The site on this PAAR domain-containing protein from Enterobacterales posed a problem of mixed chemistry. Its strands and loops placed lysines, an arginine and a glutamate among nonpolar side chains, so an antibody had to cover hydrocarbon surface while compensating any charges it drew out of water.

Target sequence: MRKIIVKSSPTSTGGKVLEGIETITIDGFGTTLIGMQASCPACLKRVGNIVAKGPHQQFIKGIPIALEGDVVACGCPEGANVLMPLTSRVGVK

Starting antibody Fv: VH: EVQLVQSGAEVKKPGSSVKVSCKASGYDDEYDPFHWVRQAPGQGLEWIGEIIPFNGNTKYNQKFKDRATLTVDKSTSTAYMELSSLRSEDTAVYYCARFDIERRIYGFDVWGQGTLVTVSS VL: DIQMTQSPSSVSASVGDRVTITCKASQSIEDYRAWYQQKPGKSPKLLIYKGSNLASGVPSRFSDSGSGTDFTLTISSLQPEDFATYFCQQLYSHPATFGGGTKVEIK

In silico complex, binder last:
């Protein structure tokens, strides 16, 4: 249903996820957590923290895993910059 | 290390157009926008707009929105700024510039050498 | 558009002087600001970004202080290579706007 987000995953405003856990990977890309950063080329702030949208049931050391549809708190209007999956291979409910 | 190399100086007549190129060499991240800035002689810096190589999306300073066109050729890592309906007050040095967002440098740390565009009758 | 009001427009100073350049934004820009140095015939050079971060190779005599609306570039002891024009910039929201510039001249 909702795909897991990894480093380099694209965002809806044309950015990418900048961070992921190097030791916990999917297809060689580090798994991304809520609170990690993604870029936004559509605003001058350029970077924002990933904020959870909706329920999250999977955690690494108590921090939720970032999922498709989570948002980037950058300089764009709230909710405009949305995480998109890098691949369609792995998802969770 | 990224370098930005721009096309040479141009002399244009009023009412014509100019197209300035900016080629990135070295590491080039297609997610980092090319920015365009101009400086009239003895004047300050004025931001014209930006273009994201990855998707071609643009933002323009409202002052230039109806006359400036930004494009990018991803295959050559080259950005272009075209300014139409030139007037004498468009005489300026035109710069391209970029952020290094991967290193979280929040400012234009890479600049092209500038392109002088002279508009005279 | 966010207006950036920079003052003074010029200052005459001697080597070793403390020079301060002030920039005021028309609304809060938080710390999304930058300072540039430009010598005649050259491209601008990034000095300071995102509040107080020095760009690579920039000497520690350059510093930034201030709030989201009023901030200052300080050159603590002016050197011969510091005679140039300086610009502030906001990078908070589009369009990116610059201050009008301050020419630092030898006197």
């Amino acid at each position: 249903m909702r795909k897991i987000i990894v480093k380099s995953s694209p965002t809806s405003t044309g950015g990418k996820v900048l961070e992921g856990i190097e030791t916990i990977t999917i297809d060689g890309f580090g798994t991304t957590l809520i609170g990690m950063q993604a870029s936004c080329p559509a605003c001058l702030k350029r970077v924002g923290n990933i904020v959870a949208k909706g329920p999250h049931q999977q955690f690494i050391k108590g921090i939720p895993i970032a999922l498709e549809g989570d948002v980037v708190a950058c300089g764009c209007p709230e909710g405009a910059n949305v995480l998109m999956p890098l691949t369609s291979r792995v998802g969770v409910k | 290390e990224v370098q930005l190399v721009q096309s040479g100086a141009e002399v244009k007549k009023p009412g014509s157009s100019v197209k300035v190129s900016c080629k990135a060499s070295g590491y080039d991240d297609e997610y980092d926008p090319f920015h365009w800035v101009r400086q009239a002689p003895g004047q300050g810096l004025e931001w014209i707009g930006e273009i994201i190589p990855f998707n071609g999306n643009t933002k323009y300073n409202q002052k230039f929105k109806d006359r400036a066109t930004l494009t990018v050729d991803k295959s050559t890592s080259t950005a272009y700024m075209e300014l139409s309906s030139l007037r004498s007050e468009d005489t300026a040095v035109y710069y391209c510039a970029r952020f290094d967002i991967e290193r979280r440098i929040y400012g234009f740390d890479v600049w092209g050498q500038g392109t002088l565009v002279t508009v005279s009758s | 558009d966010i207006q950036m009001t920079q003052s003074p427009s010029s200052v005459s100073a001697s080597v070793g002087d403390r020079v301060t350049i002030t920039c005021k934004a028309s609304q809060s820009i938080e710390d999304y600001r930058a300072w540039y140095q430009q010598k005649p015939g050259k491209s601008p050079k990034l000095l300071i970004y995102k509040g107080s971060n020095l760009a690579s190779g920039v000497p520690s005599r350059f510093s930034d202080s201030g709030s989201g609306t009023d901030f200052t570039l300080t050159i603590s002891s002016l050197q011969p290579e510091d005679f140039a024009t300086y610009f502030c910039q906001q990078l908070y929201s589009h369009p990116a706007t610059f201050g009008g510039g301050t020419k630092v001249e030898i006197k």

Residues were numbered sequentially along each chain. All structures and binding effects were computed, and experiments might show something different.

## Step 1: Heavy-chain position 104

Heavy-chain arginine 104, in CDR-H3, was changed to isoleucine. The arginine had rested against target Leu18, formed a salt bridge with Glu19 and hydrogen-bonded to Gln37. Predicted affinity stood far below that of the starting design, which remained the current lead. No reliable pose emerged, but isoleucine could have supplied neither polar interaction.

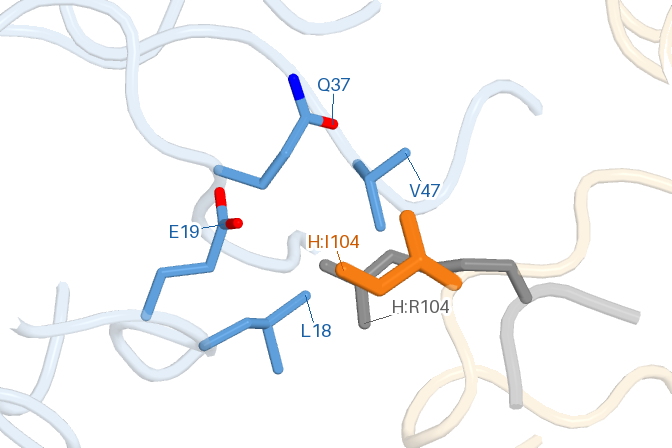
Heavy-chain arginine 104 (gray) to isoleucine (orange), with target Leu18, Glu19, Gln37 and Val47 in blue. Dashes in these pictures mark polar contacts in a single prediction; only those that persist from model to model count as bonds in the text.

## Step 2: Light-chain position 32

Light-chain tyrosine 32, which lay against target Lys45 from CDR-L1, became aspartate. This variant was predicted to bind more weakly than the current lead. Its placement was uncertain, although the result suggested that a negative charge could not replace a ring lying along the lysine.

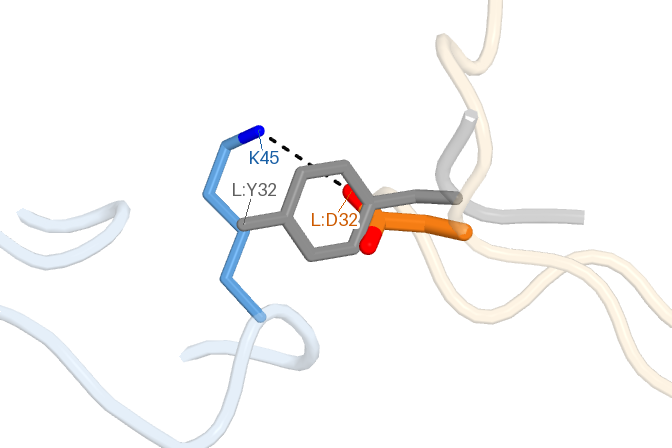
Light-chain tyrosine 32 to aspartate, beside target Lys45.

## Step 3: Heavy-chain position 104

Heavy-chain arginine 104, the partner of target Leu18, Glu19 and Gln37, was changed to lysine. The model suggested that recognition was essentially unaffected, and arginine was retained. Lysine kept only the contact with Glu19, including the salt bridge. Elsewhere, heavy-chain Tyr106 gained a hydrogen bond to target Gln37, light-chain Ala96 met target Leu44, and heavy-chain Tyr31 left target Gly15 and Lys16. Set beside isoleucine, this implied that a long, positive side chain mattered.

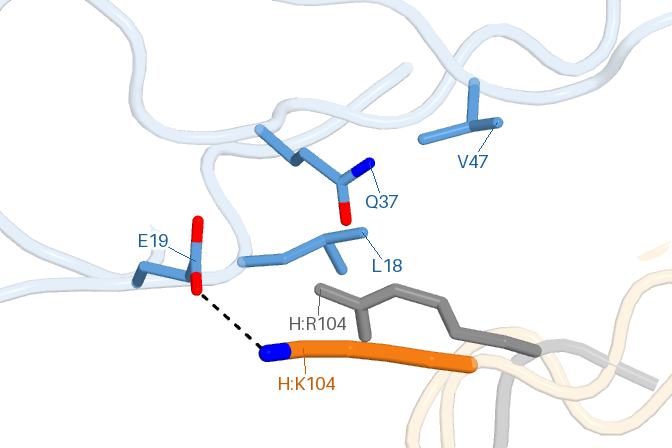
Heavy-chain arginine 104 to lysine, with target Leu18, Glu19, Gln37 and Val47.

## Step 4: Light-chain position 94

In CDR-L3, light-chain histidine 94, which touched target Cys43 and Leu44, became valine. Relative to the current lead, computed affinity was much lower. The complex could not be modelled confidently; perhaps valine was too short to reach this target loop.

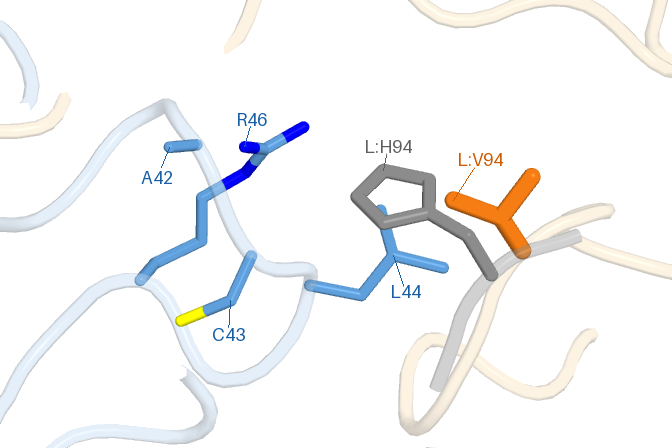
Light-chain histidine 94 to valine, near target Ala42, Cys43, Leu44 and Arg46.

## Step 5: Light-chain position 94

Light-chain histidine 94 to leucine altered the same contact with target Cys43 and Leu44. Expected affinity fell far below that of the current lead, again without a dependable pose. With both aliphatic residues disfavored, histidine's flat shape or polarity seemed more important than reach alone.

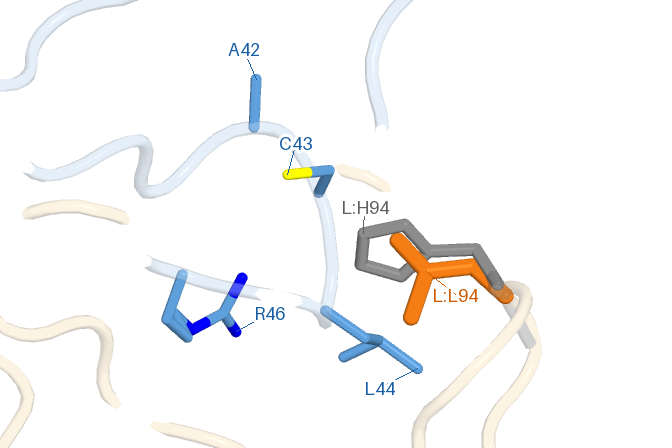
Light-chain histidine 94 to leucine, overlaid on the earlier pose with target Ala42, Cys43, Leu44 and Arg46.

## Step 6: Light-chain position 32

Light-chain tyrosine 32, the ring against target Lys45, was changed to valine. Built from the current lead, this variant was by far the weaker predicted binder. Its geometry was unresolved, but valine, like aspartate, lacked the broad face that probably supported the lysine.

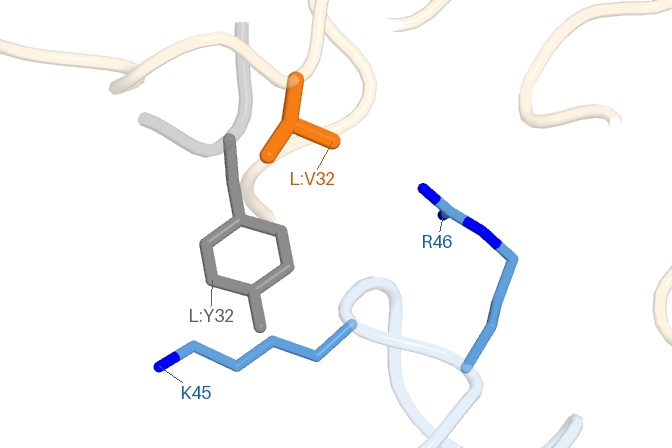
Light-chain tyrosine 32 to valine, with target Lys45 and Arg46.

## Step 7: Light-chain position 92

Light-chain tyrosine 92, which flanked target Lys45 from CDR-L3, became proline. The model suggested that this severely hindered recognition, and it offered no trustworthy pose. Proline removed the aromatic ring and may also have distorted the loop backbone.

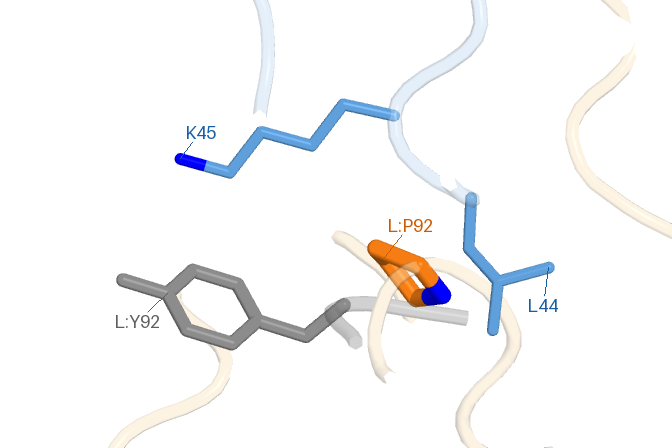
Light-chain tyrosine 92 to proline, overlaid on the earlier pose with target Leu44 and Lys45.

## Step 8: Heavy-chain position 106

Heavy-chain tyrosine 106, a CDR-H3 residue touching target Val47, was changed to asparagine. Predicted affinity was higher, and the variant became the current lead. Asparagine exchanged the Val47 contact for a hydrogen bond to the backbone of target Lys45. Either that bond or relief from a bulky ring could have explained the gain.

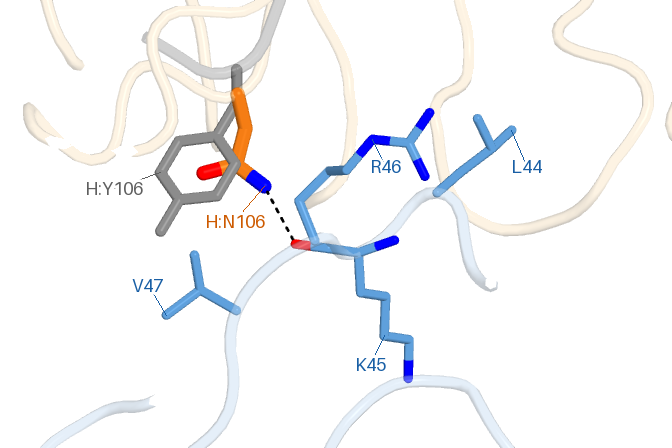
Heavy-chain tyrosine 106 to asparagine, with target Leu44, Lys45, Arg46 and Val47.

## Step 9: Heavy-chain position 52

In CDR-H2, heavy-chain isoleucine 52, which sat against target Pro41, became tyrosine. Modelled affinity rose above that of the current lead, and the change was carried forward. Tyrosine preserved the Pro41 contact and hydrogen-bonded to the backbone of target Gly14, which heavy-chain Tyr31 no longer touched. The likely advantage was a ring that covered proline while extending a hydroxyl to the backbone.

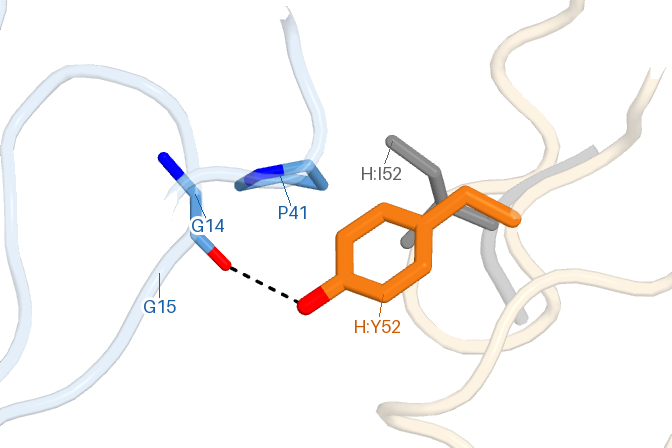
Heavy-chain isoleucine 52 to tyrosine, with target Gly14, Gly15 and Pro41.

## Step 10: Light-chain position 92

Light-chain tyrosine 92, still alongside target Lys45, was changed to glycine. The resulting variant was expected to bind less well than the current lead. Glycine only grazed the lysine, suggesting that loss of the ring had also contributed to the proline result.

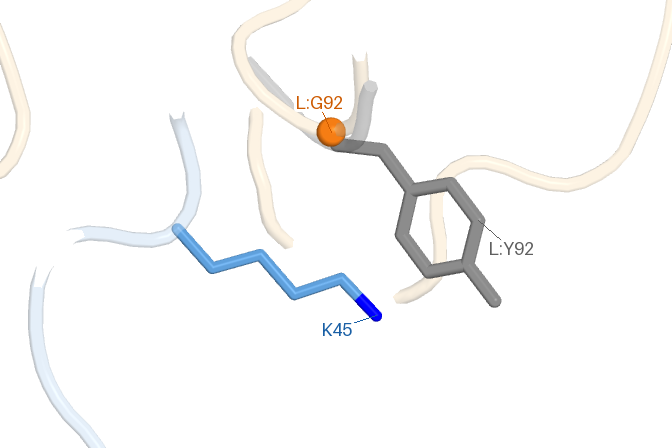
Light-chain tyrosine 92 to glycine, beside target Lys45.

## Step 11: Heavy-chain position 101

Heavy-chain isoleucine 101, which leaned on target Arg46 from CDR-H3, became glutamine. According to the model, recognition was greatly impaired. No contacts could be assigned with confidence, but a flexible, polar residue plausibly made a poorer support for the arginine's hydrocarbon stem.

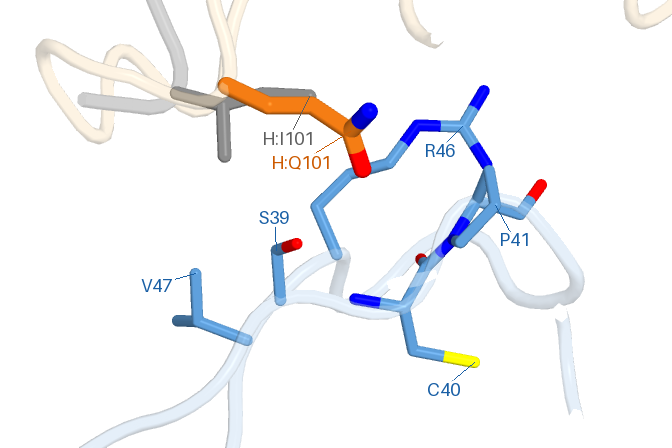
Heavy-chain isoleucine 101 to glutamine, near target Ser39, Cys40, Pro41, Arg46 and Val47.

## Step 12: Heavy-chain position 109

Heavy-chain aspartate 109, a CDR-H3 residue without persistent target contact, was changed to alanine. Computed affinity was similar to that of the current lead, which was kept. Alanine likewise found no lasting partner, consistent with a peripheral role, although heavy-chain Ile101 now reached target Leu18.

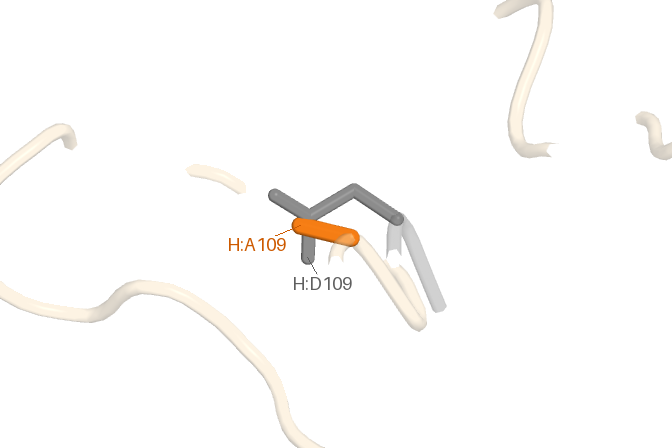
Heavy-chain aspartate 109 to alanine, with no target residue close enough to draw.

## Step 13: Heavy-chain position 52 and light-chain position 92

Heavy-chain tyrosine 52 and light-chain tyrosine 92 were both changed to aspartate. The first had engaged target Gly14 and Pro41, and the second target Lys45. Predicted affinity stood below that of the current lead, and neither change was kept. Heavy-chain Asp52 lost the backbone bond and scarcely reached Pro41, whereas light-chain Asp92 formed a salt bridge with Lys45. Heavy-chain Tyr31 regained target Gly14, and heavy-chain Glu102 paired with target Lys16. The added charge pairs apparently did not repay the loss of two rings, though the effects of the two changes could not be separated.

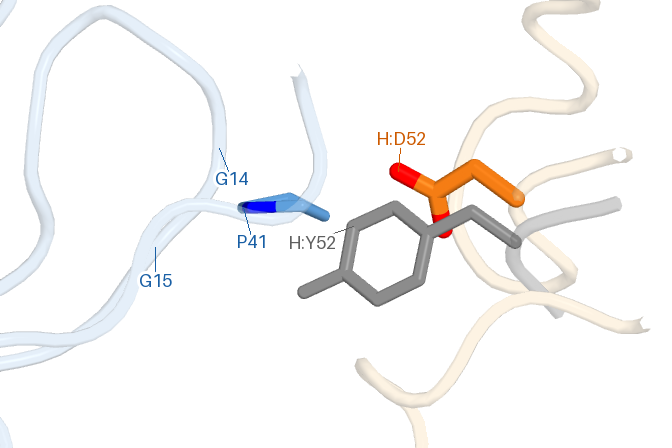
Heavy-chain tyrosine 52 to aspartate, with target Gly14, Gly15 and Pro41.

## Step 14: Heavy-chain positions 106 and 109

Heavy-chain asparagine 106 to leucine was combined with heavy-chain aspartate 109 to alanine. The asparagine had bonded to the backbone of target Lys45, while the aspartate had no stable target partner. This variant was the stronger predicted binder and replaced the current lead. Leucine gave up the hydrogen bond and settled against target Val47, and alanine remained unengaged. Heavy-chain Lys59 and Ile101 gained packing against target Ala42 and Leu18, respectively. Because alanine alone had been neutral, leucine's compact nonpolar fit was the likelier cause, although a joint effect remained possible.

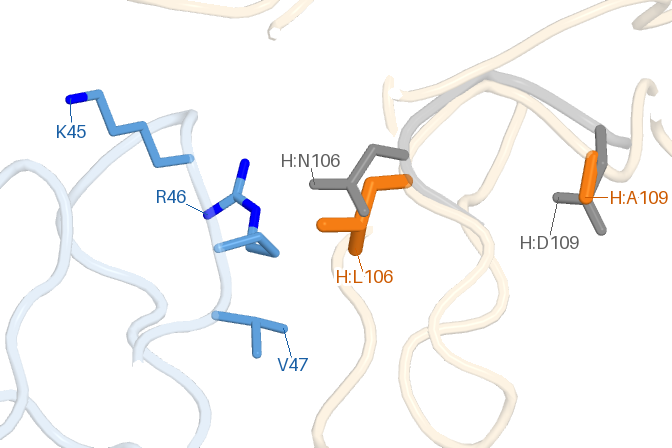
Heavy-chain asparagine 106 to leucine and aspartate 109 to alanine, with target Lys45, Arg46 and Val47.

## Step 15: Light-chain position 30

Light-chain glutamate 30, which formed a salt bridge from CDR-L1 to target Lys45, became serine. The model suggested that this hindered recognition, and glutamate was retained. Serine made no sustained target contact, probably because it lacked both the length and the charge.

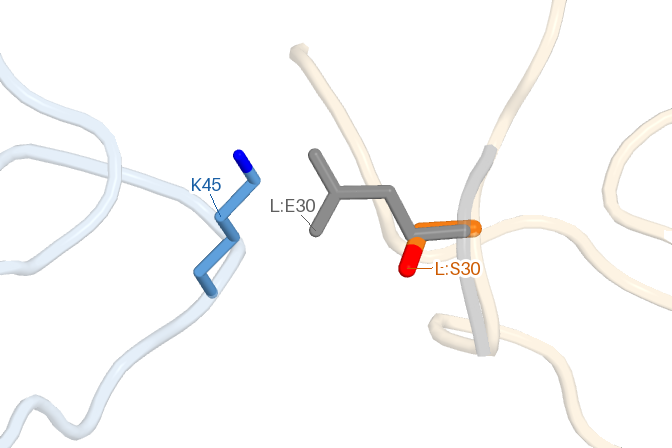
Light-chain glutamate 30 to serine, beside target Lys45.

## The final design and the preferences of the site

The best design was that of step 14, carrying heavy-chain Tyr52, Leu106 and Ala109 with an unchanged light chain. It was predicted to bind far better than the starting antibody, through a confidently modelled interface.

Final sequence: VH: EVQLVQSGAEVKKPGSSVKVSCKASGYDDEYDPFHWVRQAPGQGLEWIGEIYPFNGNTKYNQKFKDRATLTVDKSTSTAYMELSSLRSEDTAVYYCARFDIERRILGFAVWGQGTLVTVSS VL: DIQMTQSPSSVSASVGDRVTITCKASQSIEDYRAWYQQKPGKSPKLLIYKGSNLASGVPSRFSDSGSGTDFTLTISSLQPEDFATYFCQQLYSHPATFGGGTKVEIK

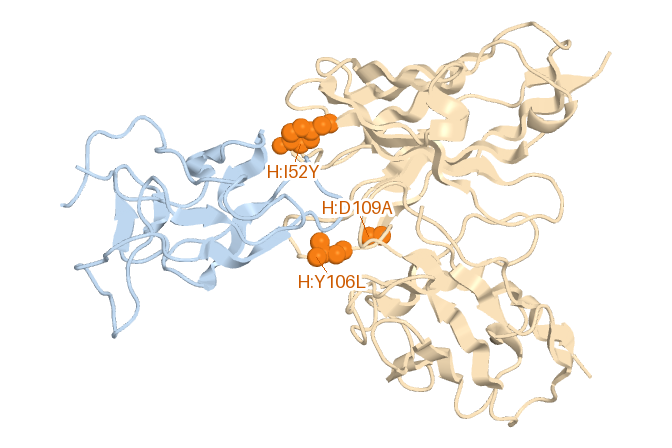
The whole final complex, with the target pale blue, the binder pale orange and side chains differing from the start as orange spheres.

The predictions favored giving the target's charged residues both a counter-charge and a surface to lie against. Target Lys45 was held by light-chain Glu30, Tyr32 and Tyr92, and target Arg46 by heavy-chain Glu50, Phe99 and Ile101, although Glu50 and Phe99 were never varied. Target Glu19 was served about equally by arginine or lysine at heavy-chain position 104.

At the uncharged patches, they favored heavy-chain Tyr52 across target Pro41 and Gly14, light-chain His94 against target Cys43 and Leu44, and a residue smaller than tyrosine at heavy-chain position 106, with leucine beside target Val47 in the best combination. They disfavored aliphatic replacements for light-chain His94, glutamine at heavy-chain position 101, removal of the charge at heavy-chain position 104 or light-chain position 30, and loss of the tyrosines around target Lys45, even in exchange for a complementary charge.